Shaping a nanobody against a Eubacteriales multidrug transporter

The target is a protein from Eubacteriales described as a multidrug transporter, and our sequence may be just one domain of it. The site combines a helical surface, bearing aromatic and aliphatic side chains, with loops at both ends of the chain.

Target sequence: MNGQRFTKKDWTLFRNKISGWQEAYMDGLNKEYIELLSEDGNPSDKFWRLEKRIKEDRKKTGVQIRMSRSNLIYNIISLVNEGAIRFDDLEEFSDELKETVSAFVKK

Starting nanobody: QVQLVESGGGLVQAGGSLRLSCAASGFTISNYPTGWYRQAPGKQRELVAAIQPSGSTTYADFVKGRFTISRGNAKNTVYLQMNSLSVEDTAVYYCATLIVDDEDETYEIYWGQGTQVTVSS

The predicted pose of the binder on its target:
Amino acid sequence: MNGQRFTKKDWTLFRNKISGWQEAYMDGLNKEYIELLSEDGNPSDKFWRLEKRIKEDRKKTGVQIRMSRSNLIYNIISLVNEGAIRFDDLEEFSDELKETVSAFVKK
Amino acid sequence: QVQLVESGGGLVQAGGSLRLSCAASGFTISNYPTGWYRQAPGKQRELVAAIQPSGSTTYADFVKGRFTISRGNAKNTVYLQMNSLSVEDTAVYYCATLIVDDEDETYEIYWGQGTQVTVSS
């Protein structure tokens, strides 16, 4: 395969940034949950809507992730597409990685 | 050898529909992110839709609910269903897959050759 190699720099950057990104994302989710619970409506309906939301959200990369070098670029694509990070948050990453990610995210 | 072949393009009147197919050989397409892209004359290639191994999908804003990306794992194929087509959708459509090699710790985007979609008014 004549592909591009993952760099130690990109991997180190990801490891250093990921927990902060996930904390910020989950802070946003918690605010959405508070808003959902504050709506008018039956308490039981809100309870089960929240349970459904958490069940869906825990599958998102911004909430939990498989940490490996081979999943690095997949995780970044998912984080951008899920709105956990913006493409501009990748400024410090290599140009090659940014170019590849840009191909699989909306601009 | 890794290969992607697009098909299903053609001439269609505005308001019509087309279904594009991206057939993969040499790898299992559902294991990797796959996207559909388009390039109109004089414009840059742009993402139309992407599908992740998980099944999660992403659409460009201009799609506005008119297109659906999906895959048929039994046929090793990714599809783009295009409805409510307009002249502005005229372009060459490409599919691409991002393949990561765990052993070599490398990644590469593989592109198809493209299929022409022409929408007449």

Numbering runs sequentially along each chain, with no antibody scheme. At the start, the binder's CDR3 lies against target Ile73, Tyr74, Thr100 and Phe104 and pairs its backbone with the target's N-terminal loop. Every structure and outcome here comes from computer prediction, with nothing measured in an experiment. Substitutions are always in the binder, and each variant is compared with its parent, the best design so far.

1. Gln52Leu + Leu98Ile comes out behind in the prediction. In CDR2, Gln52 only grazes target Ile77, Asn81 and Phe104, whereas leucine rests on Ser78. In CDR3, Ile98 keeps leucine's contacts with target Ile73, Tyr74, Thr100 and Phe104 and adds a backbone hydrogen bond to Tyr74. However, binder Thr58 loses its hydrogen bond to target Asn81 and its contact with Lys106. Either substitution could be responsible, and we keep neither.

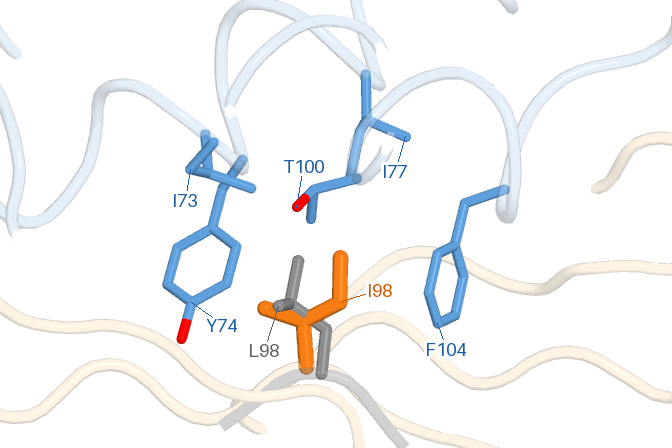
Leu98Ile, with the old side chain in gray, the new one in orange, and target Ile73, Tyr74, Ile77, Thr100 and Phe104 in blue. Dashes in these pictures mark polar contacts in a single prediction; some don't hold up in repeat predictions, and the text doesn't count them.

2. With Leu98Gly + Asp102Glu, both in CDR3, the modelled interface deteriorates sharply. In the parent, Leu98 sits against the helices and Asp102 hydrogen-bonds to target Ser70; the variant cannot be placed reliably. Losing leucine's hydrophobic side chain is a plausible cause, though this pair alone cannot establish it.

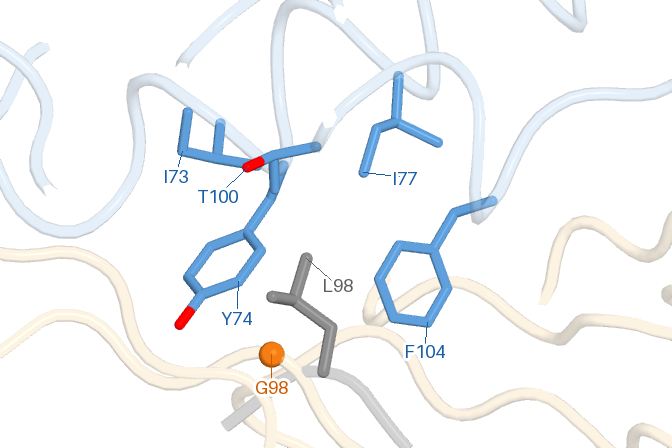
Leu98Gly among target Ile73, Tyr74, Ile77, Thr100 and Phe104.

3. Glu105Asn leaves the prediction essentially level, so the parent stays. This CDR3 residue gives up its salt bridge to target Arg69 but keeps its main-chain hydrogen bond with target Phe6. The charge appears dispensable.

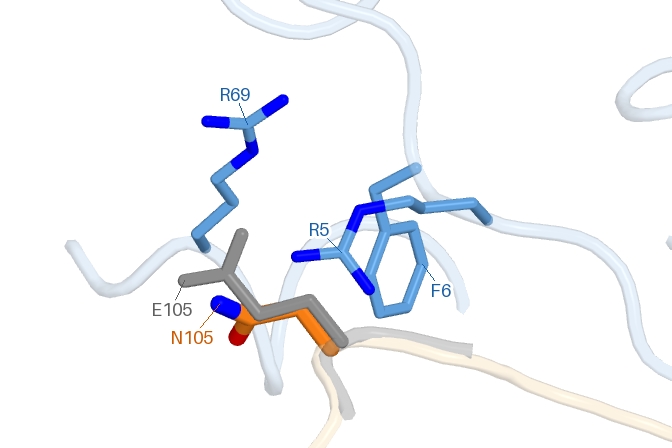
Glu105Asn beside target Arg5, Phe6 and Arg69.

4. Leu98Val falls far behind in the prediction. Where leucine reaches target Ile73, Tyr74, Thr100 and Phe104, valine yields no trustworthy arrangement of the complex. Valine is also hydrophobic, but it is shorter and branches next to the backbone, so we infer that reach or shape matters.

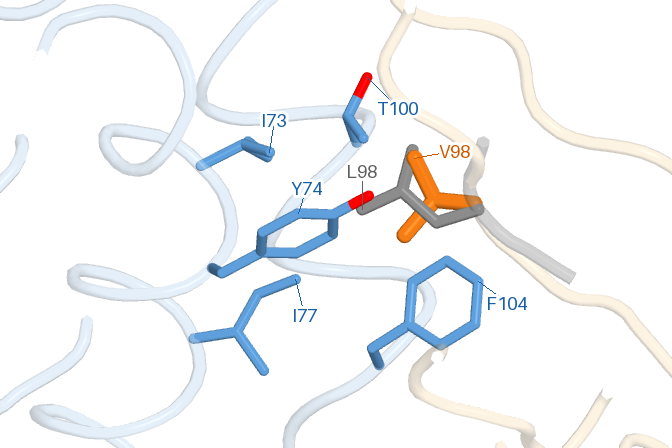
Leu98Val facing target Ile73, Tyr74, Ile77, Thr100 and Phe104.

5. Val100Ser comes out about even, and valine remains. Both residues at this CDR3 position touch target Phe6, Ser70 and Tyr74. Serine adds hydrogen bonds to Tyr74 and the Ser70 backbone, while binder Thr106 loses contact with target Gly3. The new bonds may simply repay the cost of taking a hydroxyl out of water.

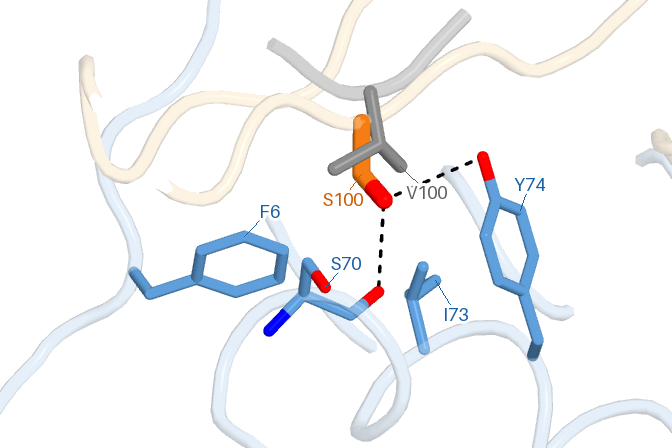
Val100Ser with target Phe6, Ser70, Ile73 and Tyr74.

6. Asp102Glu comes out ahead in the prediction and becomes the parent. Aspartate touches target Ser70 and hydrogen-bonds to it; glutamate, one methylene longer with the same charge, keeps only the packing. These contacts do not explain the gain. The result does point to Leu98Gly as the trouble in variant 2.

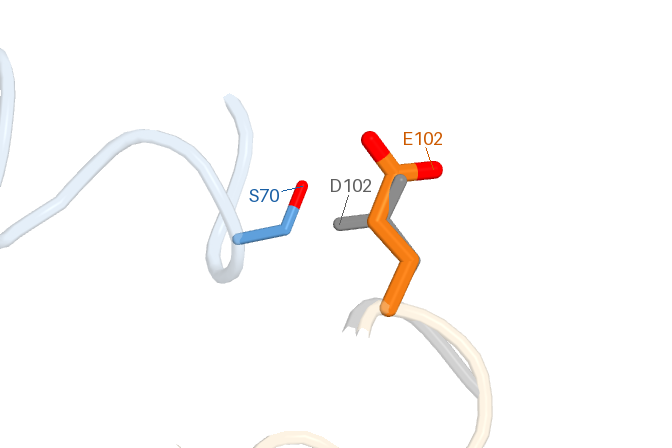
Asp102Glu next to target Ser70.

7. With Leu98Ile alone, the modelled interface deteriorates greatly. The parent's leucine has its helical contacts and now a backbone hydrogen bond to target Tyr74, whereas the variant has no dependable placement. The two side chains are isomers, which suggests that the position of the branch matters even at equal size.

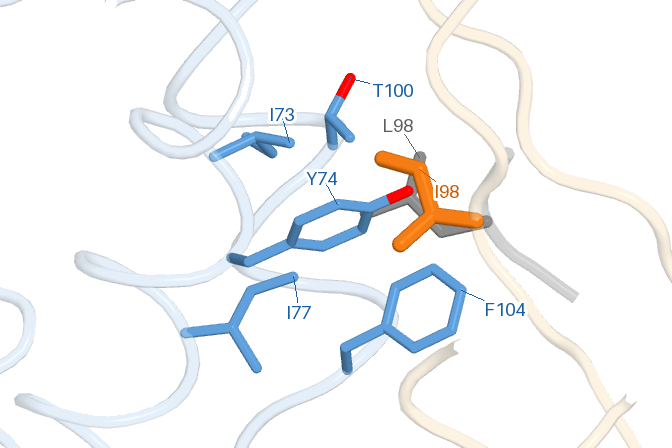
Leu98Ile among target Ile73, Tyr74, Ile77, Thr100 and Phe104.

8. Gln52Phe + Thr58Val improves the modelled interface, and we carry both CDR2 substitutions forward. Phenylalanine settles against target Ile77, which glutamine only brushes. Valine stays against target Asn81 but loses threonine's hydrogen bond to it and the contact with target Lys106. Added hydrophobic packing may outweigh the lost bond, although we cannot divide the credit.

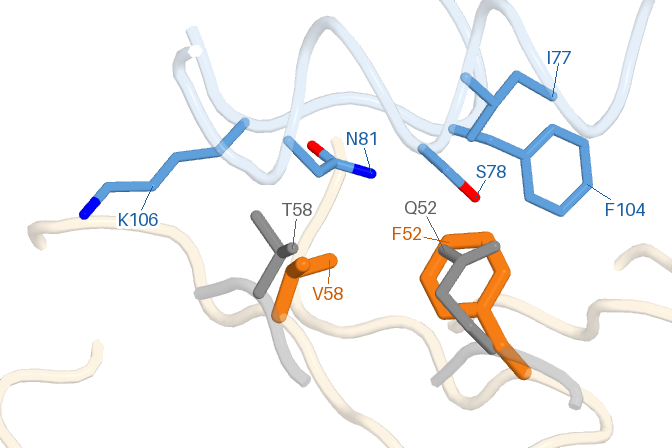
Gln52Phe + Thr58Val with target Ile77, Ser78, Asn81, Phe104 and Lys106.

9. Thr106Ser makes no real difference to the prediction and is set aside. In CDR3, threonine lies along target Gly3, Gln4 and Arg5, while serine, lacking the methyl group, retains only Arg5. The other contacts seem to contribute little.

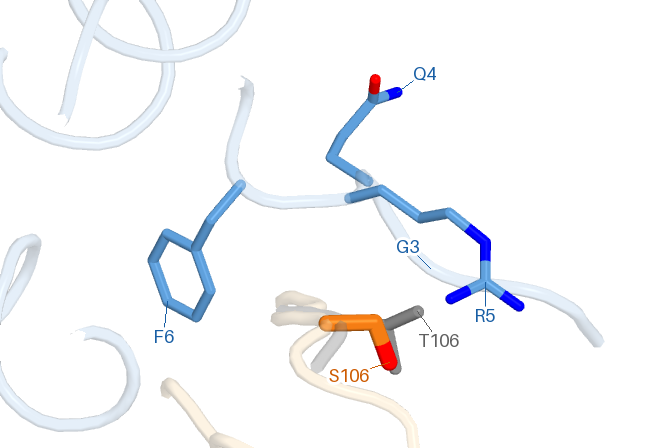
Thr106Ser alongside target Gly3, Gln4, Arg5 and Phe6.

10. Glu102Asp + Glu105Thr finishes behind the parent in the prediction. Asp102 regains its hydrogen bond to target Ser70, while Thr105 touches target Phe6 without the former main-chain bond. Undoing the gain of variant 6 probably costs something, and so might the lost backbone pairing, but the effects are not separated.

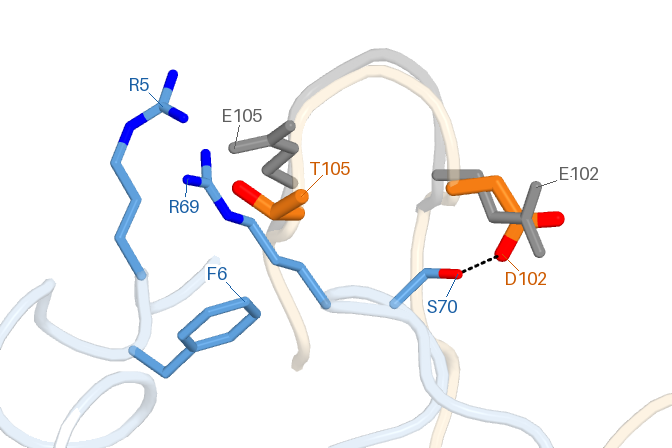
Glu102Asp + Glu105Thr near target Arg5, Phe6, Arg69 and Ser70.

11. With Glu105Asp, the modelled interface holds steady and the parent stands. The shorter acid preserves the main-chain hydrogen bond with target Phe6. As with asparagine, the side chain seems able to vary while that bond survives.

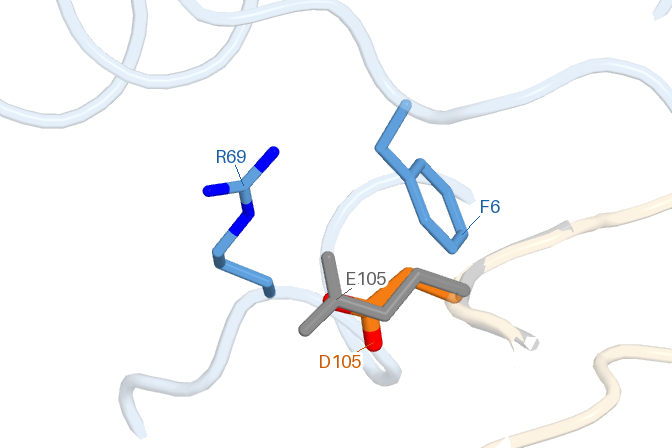
Glu105Asp beside target Phe6 and Arg69.

12. Tyr32Ile + Leu98Ile comes out far behind in the prediction. In CDR1, Ile32 presses on target Tyr74, which tyrosine scarcely reaches, and Ile98 keeps leucine's partners. Binder Tyr37 and Phe52 gain contacts, but binder Pro33 loses target Phe104, and binder Glu108 loses its hydrogen bond to target Gly3. This exchange hardly explains so large a drop, though variant 7 makes Leu98Ile the likely cause.

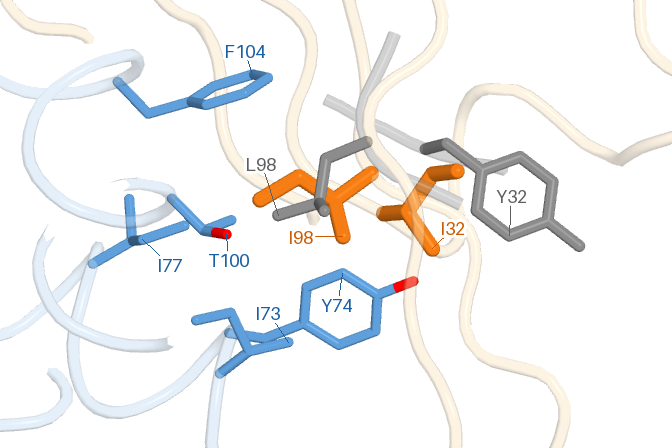
Tyr32Ile + Leu98Ile with target Ile73, Tyr74, Ile77, Thr100 and Phe104.

13. Thr106Ser + Glu108Arg roughly ties with the parent, and neither is kept. Serine again touches only target Arg5. Further along CDR3, arginine stays against target Gly3 but loses glutamate's hydrogen bond to that backbone and its contact with target Asn2. Even a charge reversal appears tolerable here.

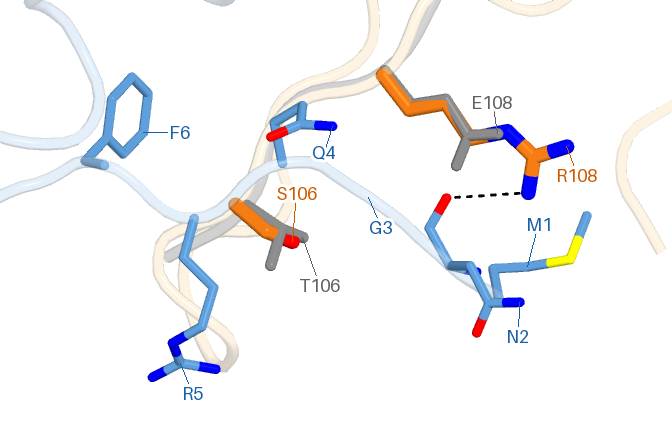
Thr106Ser + Glu108Arg along target Met1 through Phe6.

14. For Val100Thr, the prediction is about unchanged, so valine stays. Threonine is similar in shape and adds a hydrogen bond to target Tyr74, but drops the contacts with target Phe6 and Ser70. As with serine, a hydroxyl brings no evident benefit.

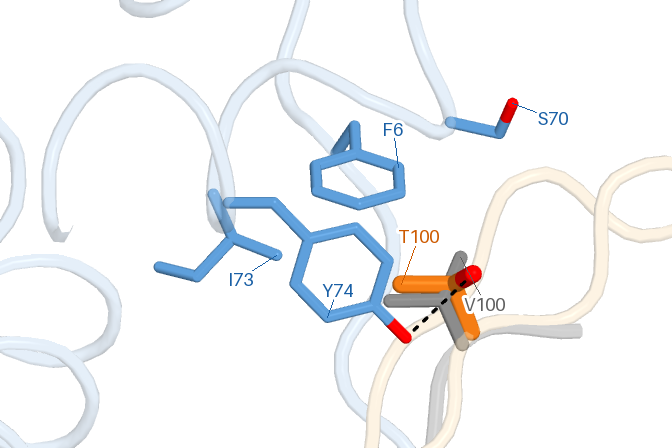
Val100Thr near target Phe6, Ser70, Ile73 and Tyr74.

15. Pro33Leu + Glu108Lys moves ahead in the prediction and gives us a new parent. In CDR1, leucine keeps proline's contacts with target Tyr74 and Phe104, reaches Ile77 and gains a backbone hydrogen bond to Tyr74. Lys108, like arginine before it, touches only target Gly3. Elsewhere, binder Leu47, Phe52 and Pro53 gain contacts with target Phe104, Ser78 and Tyr74, respectively. Binder Asp61 loses its salt bridge to target Lys106, and binder Val100 its backbone bond to Tyr74. Fuller coverage of the helices plausibly explains the gain, but neither substitution is tested alone.

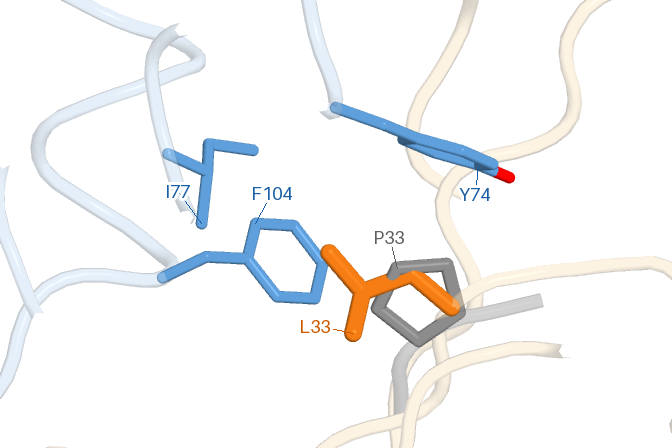
Pro33Leu facing target Tyr74, Ile77 and Phe104.

16. Asn31Asp + Asp104Thr leaves the modelled interface much as it is, and the parent remains. Binder position 31, in CDR1, only skims target Tyr74 either way. Binder position 104, in CDR3, keeps its backbone hydrogen bond to target Arg5, an interaction that need not depend on the side chain.

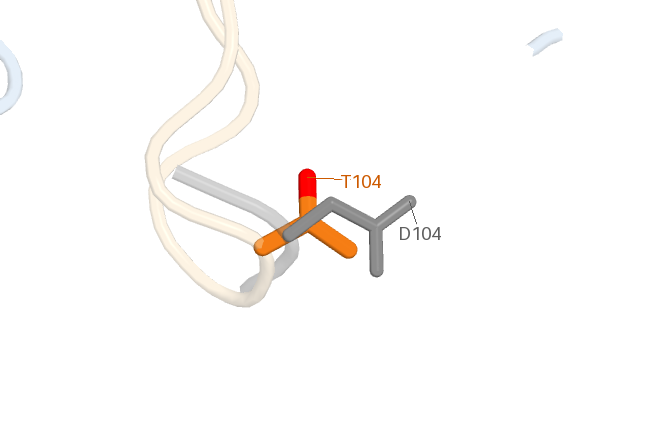
Asp104Thr, with no target residue near enough to be drawn.

The best design overall is variant 15, which carries Pro33Leu + Gln52Phe + Thr58Val + Asp102Glu + Glu108Lys. It comes out far ahead of the start in the prediction, with a confidently modelled interface.

Final nanobody: QVQLVESGGGLVQAGGSLRLSCAASGFTISNYLTGWYRQAPGKQRELVAAIFPSGSTVYADFVKGRFTISRGNAKNTVYLQMNSLSVEDTAVYYCATLIVDEEDETYKIYWGQGTQVTVSS

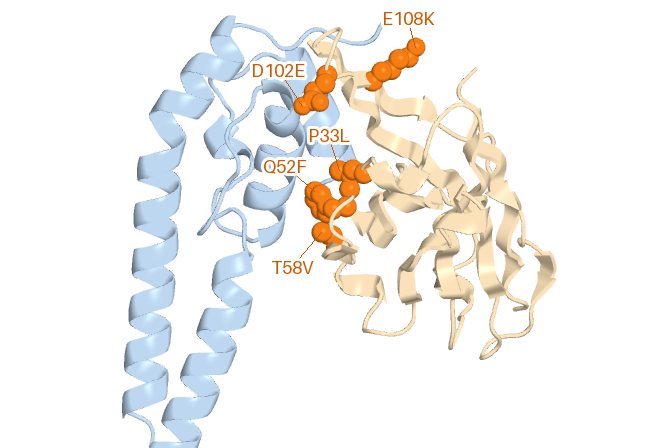
The whole final complex, with the target in pale blue, the binder in pale orange and the side chains that differ from the start as orange spheres.

So what does this target want? The predictions favor well-fitted hydrophobic side chains over target Ile73, Tyr74, Ile77, Thr100 and Phe104. Binder Leu98 is the clearest preference, and Leu47 and Ile109 join it against target Phe104. Leu33 and Phe52 extend the binder's coverage, each favored as part of a pair, with Lys108 and Val58 respectively. Beside target Ser70, glutamate is preferred to aspartate at binder position 102.

Along the target's N-terminal loop, the models rely on backbone hydrogen bonds from binder positions 104, 105 and 107. Binder positions 104, 106 and 108 accept the polar alternatives tried, 105 accepts asparagine or aspartate, and 100 takes valine, serine or threonine about equally. The predictions argue against shortening Leu98 or making it beta-branched and, less certainly, against disturbing the backbone pairing with target Phe6. They give little reason to add hydrogen bonds or preserve salt bridges for their own sake.